Side-chain edits in a minibinder against Peptidase S1

The target is Peptidase S1 from Alphaproteobacteria.

Target sequence: MGRTAGGSTAAAQSGPDWSRPARYGDISLSSGFRSDPRRVSVVSGGRNRASDTASGCRGWVATAPDVQLTYQAGSVLPLILSVDSTSDTTLLVNDPNGRWHCDDDGGNDGLNPALTFSEPLSGVYDIWIGSYRQGENAQATLSISELYSE

Starting minibinder sequence: RKFFFASPIILSSEEKEQLMWALRAMAERPGGPNEAAKKRLYSIWERAYMSDEEDREAEYYMRLIDR

All structures and binding effects described here come from computation rather than measurement.

The first trial makes A22V in the starting design, which serves as the initial reference, and the predicted effect on binding is unfavorable. A22, in the binder's first helix, only grazes target L77 and L147. With valine there is no reliable model of the complex, so the cause is uncertain, though a β-branched side chain may fit this helical site poorly.

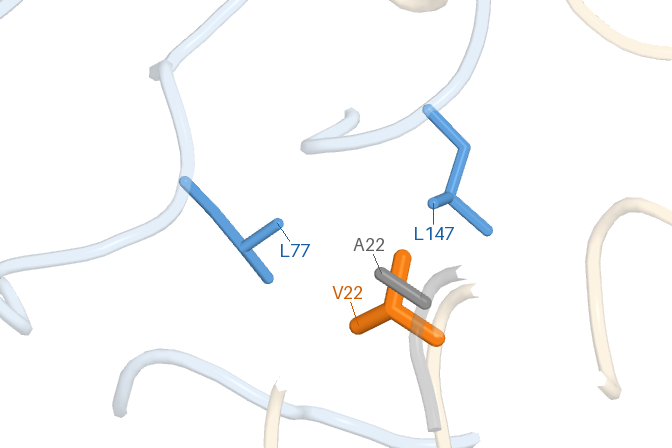
A22V beside target L77 and L147, with the old side chain in gray, the new one in orange and target residues in blue. In every panel, a dashed line is a polar contact in that particular model; the discussion ignores those that don't recur across predictions.

After M26Y, the predicted affinity for the target is lower. M26, one turn along the same helix, rests against target L147, whereas the tyrosine variant cannot be placed with confidence. Flexible methionine may adapt to the leucine in a way that a rigid ring cannot.

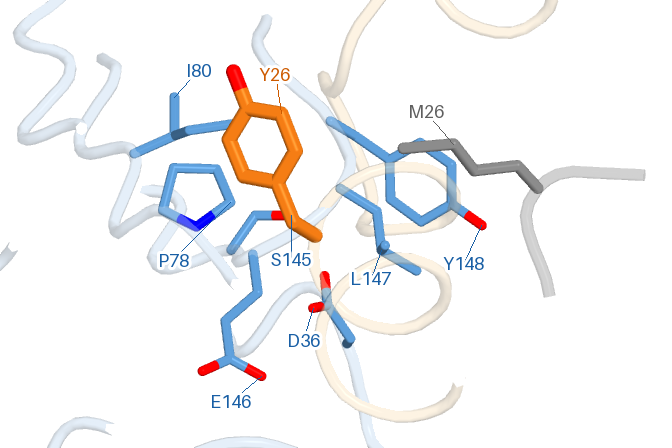
M26Y laid onto the reference pose, near target I80, L147 and Y148.

If W21F and A25R are made together in the first helix, predicted binding goes down. In the reference, W21 lies against target R34 and L147, and A25 lightly touches target L147 and Y148. The variant has no dependable pose, and either the smaller ring or the added charge could be responsible.

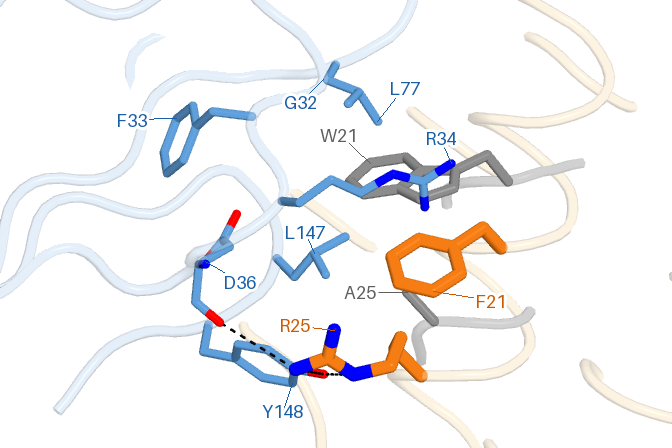
W21F and A25R near target R34, L77, L147 and Y148.

Consider next L19F with R29V, a pair that is predicted to worsen binding. L19, in the first helix, contacts target V76. R29, in the following loop, leans on target Y148 but sits near the like charge of target R39. Valine would remove that repulsion, yet the variant's placement is uncertain, and the two edits cannot be judged separately.

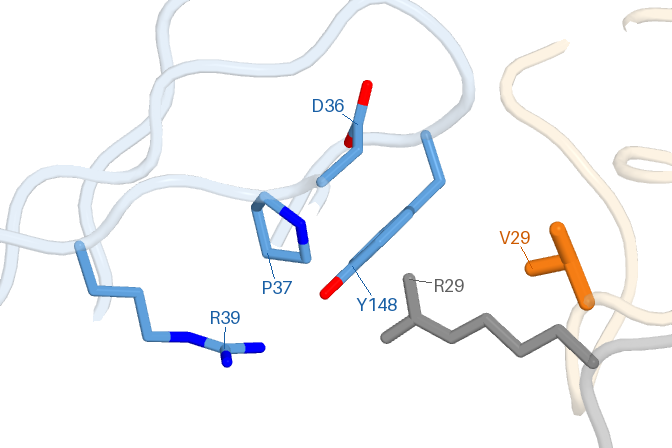
R29V near target D36, R39 and Y148.

The binder with Q18E and W21Y is expected to underperform the reference. In the first helix, Q18 hydrogen-bonds to target S31 and touches target L77, while W21 covers target R34 and L147. No convincing complex emerges for the variant. Glutamate lacks the amide's hydrogen-bond donor and tyrosine offers less surface than tryptophan, and either loss could matter.

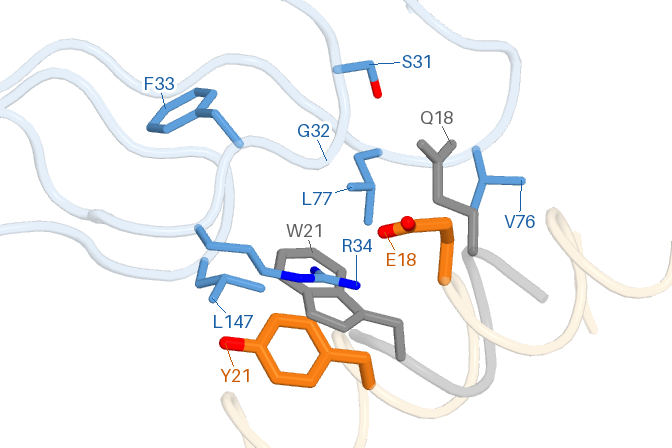
Q18E and W21Y near target S31, R34, L77 and L147.

The computed affinity conferred by G32W and P33I far exceeds that of the reference. The original loop residues only brush the target, both at Y148 and the proline also at L147. Now W32 and I33 both pack against target Y148, and the backbone of W32 hydrogen-bonds to target N108 and to the backbone of target S149. Binder R29 moves away from target R39 and gains hydrogen bonds with target D36 and Y148, while binder A37 meets target P78. Replacing proline frees a backbone amide and relaxes the chain's geometry, which may let the loop settle along the target, although this trial cannot divide the credit. Both edits are carried into the new reference.

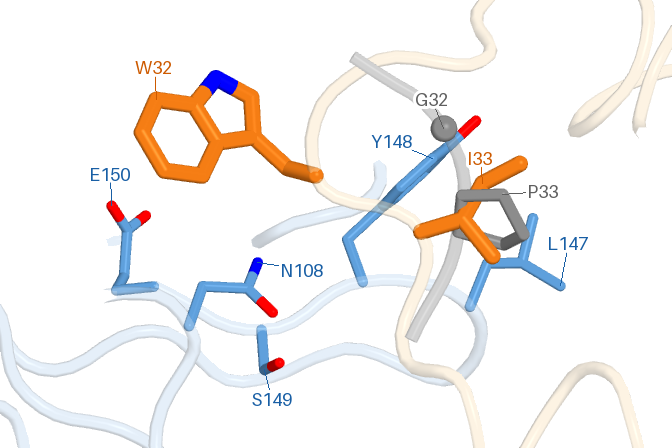
G32W and P33I near target N108, Y148 and S149, with the old binder laid onto the new pose.

N34W, in the same loop, is predicted to be strongly unfavorable. N34 nestles among target I80, Y148 and S149, hydrogen-bonds to that serine, and pairs its backbone with that of target L147. The tryptophan variant yields no trustworthy pose, suggesting that the site needs a compact polar group.

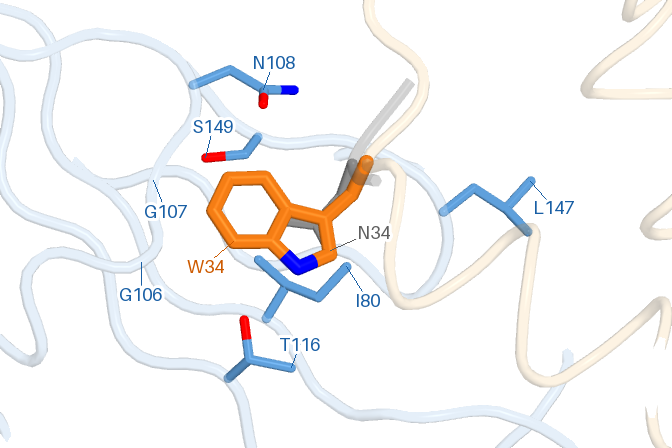
N34W near target I80, N108, L147 and S149.

After N34F, the modelled affinity is also much lower, and the binder again lacks a clear placement. Phenylalanine cannot reproduce the asparagine's side-chain hydrogen bond to target S149, and its bulk may disturb the backbone pairing with target L147.

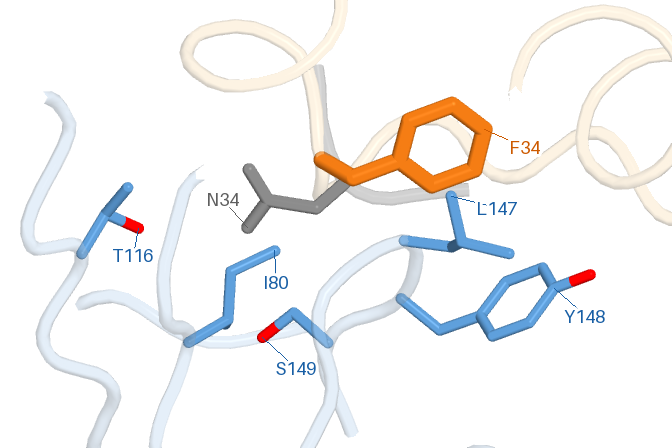
N34F near target I80, L147, Y148 and S149.

If A25I is made in the first helix, predicted binding stays put. A25 has a backbone hydrogen bond to target Y148, whereas I25 packs against target L147, and binder L41 gains a contact with target V76. The exchange appears to be even, so the reference keeps alanine.

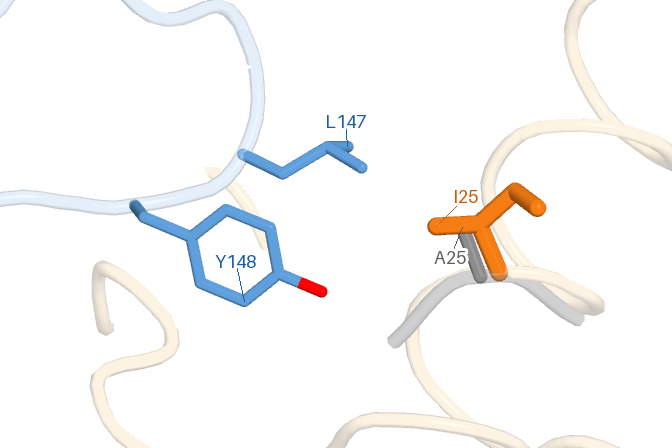
A25I beside target L147 and Y148.

Consider Q18K with R40F, which together are expected to worsen binding greatly. Q18 hydrogen-bonds to both the side chain and the backbone of target S31. R40, in the second helix, hydrogen-bonds to the target backbone at S75, V76 and S118, lies against target P78 and S118, and forms a salt bridge with target E119. The variant cannot be positioned reliably. Phenylalanine can supply none of the arginine's polar bonds, which is a plausible cause, but the lysine may contribute too.

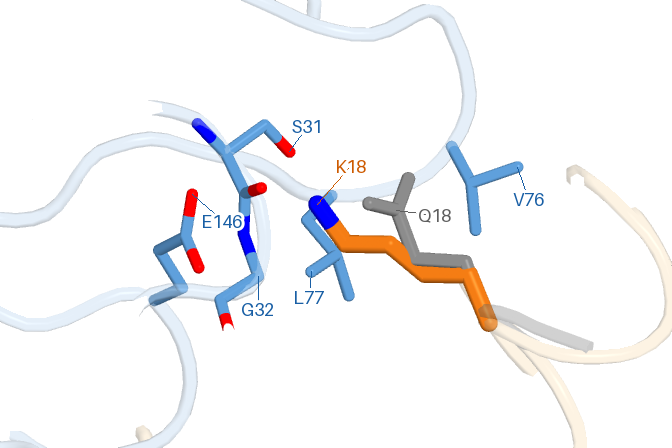
Q18K laid onto the reference pose, near target S31, G32 and L77.

The binder with A36F is predicted to outbind the reference. A36, in the second helix, scarcely reaches target T116, but F36 spreads across target P78, T116 and S118. Covering this surface with a ring apparently outweighs three lost contacts: binder W21 with target L77, binder R29 with target D36, and binder R40 with target S118. A36F joins the reference.

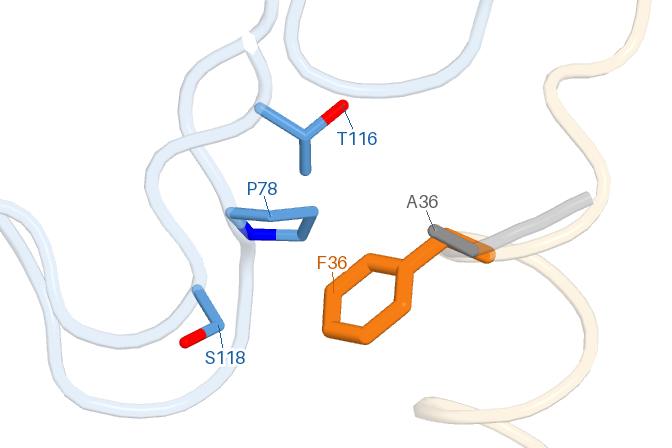
A36F beside target P78, T116 and S118.

The computed affinity conferred by L19R trails that of the reference by a wide margin. L19, in the first helix, now makes only a glancing contact with target V76, and the arginine variant has no credible pose. So slight a contact does not explain the loss, although a charge may be unwelcome beside the nonpolar valine.

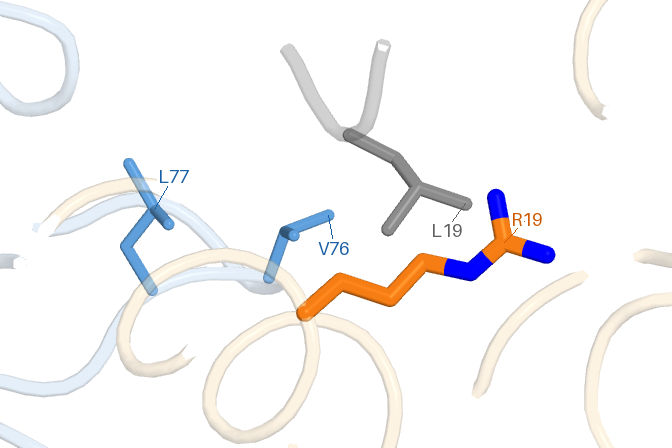
L19R laid onto the reference pose, beside target V76 and L77.

F36R has an unfavorable predicted effect on binding. Of the ring's three target partners, arginine keeps T116 and loses P78 and S118. Binder L19, R29 and R40 pick up contacts with target V76, Y148 and S118, respectively, but these seem not to replace the broad coverage of the aromatic ring.

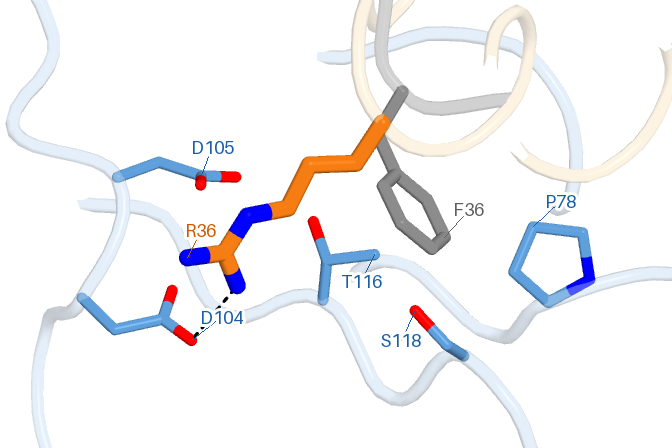
F36R near target P78, T116 and S118.

After N34L and F36Y, the expected affinity is much lower. The reference joins N34 to target L147 and S149 through hydrogen bonds and sets F36 on target P78, T116 and S118, while the variant's arrangement is unresolved. Leucine is close to asparagine in size but nonpolar, so the result fits a need for polarity at binder position 34. The tyrosine hydroxyl is not tested alone and could also be at fault.

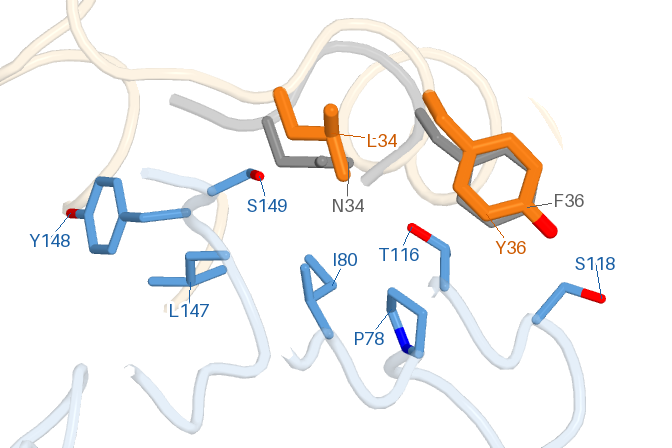
N34L and F36Y near target P78, I80, T116 and S149.

If I33L is made in the loop, modelled binding goes down. Both isomers contact target Y148, but binder A25 loses its backbone hydrogen bond to that tyrosine, even as binder Q18 and R29 gain packing against target V76 and Y148, respectively. The β-branch of isoleucine may hold the loop in a more suitable shape.

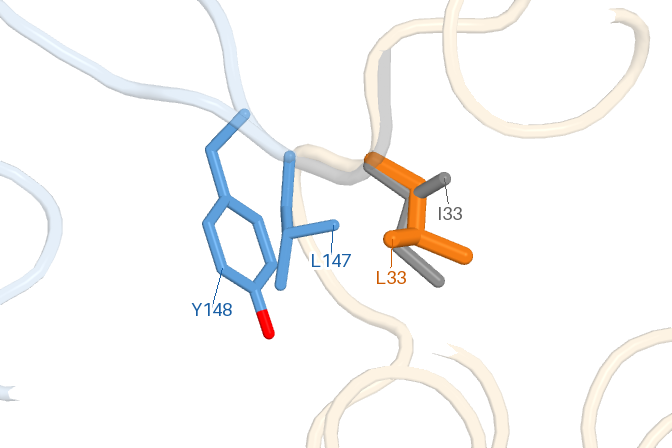
I33L beside target L147 and Y148.

Consider E15L with Q18I, both in the first helix, which are predicted to leave binding about where it is. E15 hydrogen-bonds to target S75 and rests on target V76, whereas L15 merely skims the serine. I18 gives up the glutamine's hydrogen bond to the backbone of target S31, keeps its contact with target L77 and adds one with target G32. Binder A22 also gains packing against target L147, and binder R29 rearranges its contacts. New packing may offset the lost hydrogen bonds, and neither edit is kept.

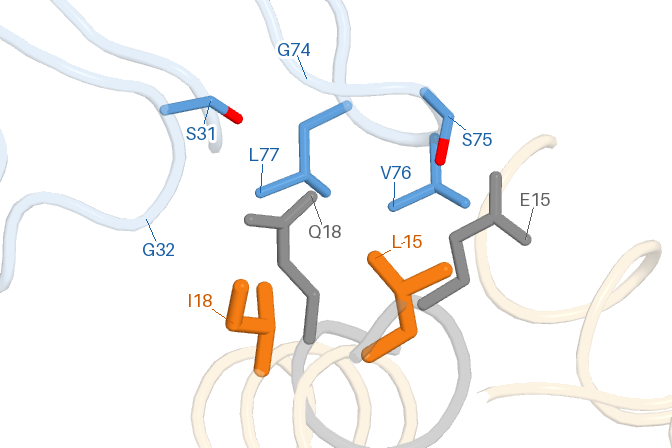
E15L and Q18I near target S31, G32, S75, V76 and L77.

The predicted affinity conferred by G31R roughly equals that of the reference. Either residue at this loop position is only in marginal contact with target Y148, so the arginine probably has little to engage. The reference retains glycine.

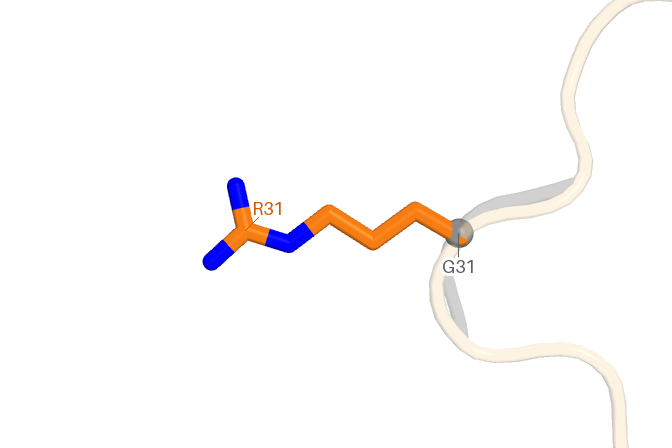
G31R, with no target residue close enough to be drawn.

W32G, which restores the binder's original glycine, is computed to be favorable. The tryptophan's packing against target Y148 disappears, but the backbone hydrogen bond with target S149 remains. The contacts do not explain the gain, though glycine may let the loop form that bond with less strain. The result suggests that P33I drives the earlier improvement in the loop, although that edit is never tested alone. W32G is carried forward.

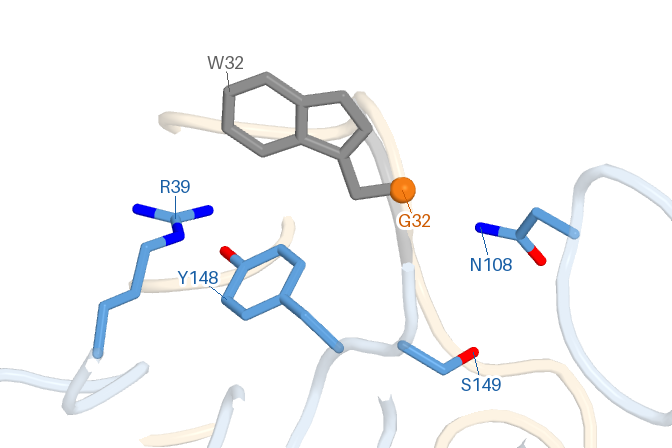
W32G near target N108, Y148 and S149.

This design is the best overall. It differs from the start only by P33I and A36F, its predicted binding is far better, and its interface is modelled with confidence.

Final minibinder sequence: RKFFFASPIILSSEEKEQLMWALRAMAERPGGINEFAKKRLYSIWERAYMSDEEDREAEYYMRLIDR

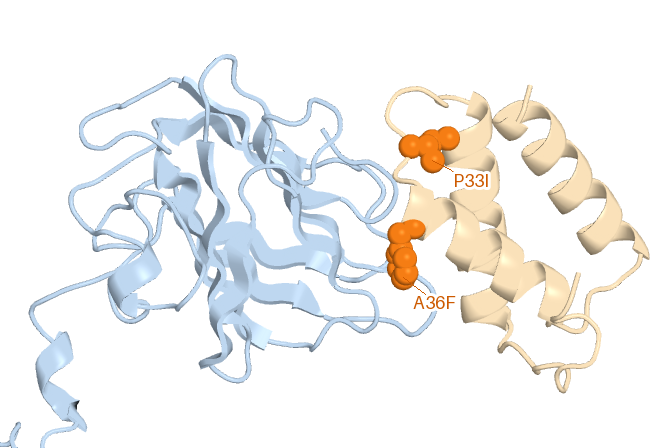
The final complex, with the target in pale blue, the binder in pale orange and the side chains changed by P33I and A36F as orange spheres.

For this target, the predictions favor a binder loop that runs along target L147, Y148 and S149 and bonds to their backbone. In that loop they prefer glycine to tryptophan at position 32, isoleucine at 33, and a compact, hydrogen-bonding asparagine at 34. In the second helix they favor phenylalanine at 36 to cover target P78, T116 and S118, and probably arginine at 40 to engage the target backbone and target E119. Binder A37, L41 and I44 add nonpolar contacts along target V76 to P78. In the first helix, M26 and probably W21 are worth keeping against target L147, whereas binder positions 15, 18 and 25 accept the aliphatic replacements tried without gaining from them.

The predictions argue most strongly against aromatic residues at binder position 34 and arginine at 19, and against the pairs Q18K with R40F and N34L with F36Y. They also disfavor valine at 22, tyrosine at 26, leucine at 33 and arginine at 36. Added bulk appears most useful where it reaches uncovered target surface while leaving the hydrogen bonds of binder N34 and R40 largely intact.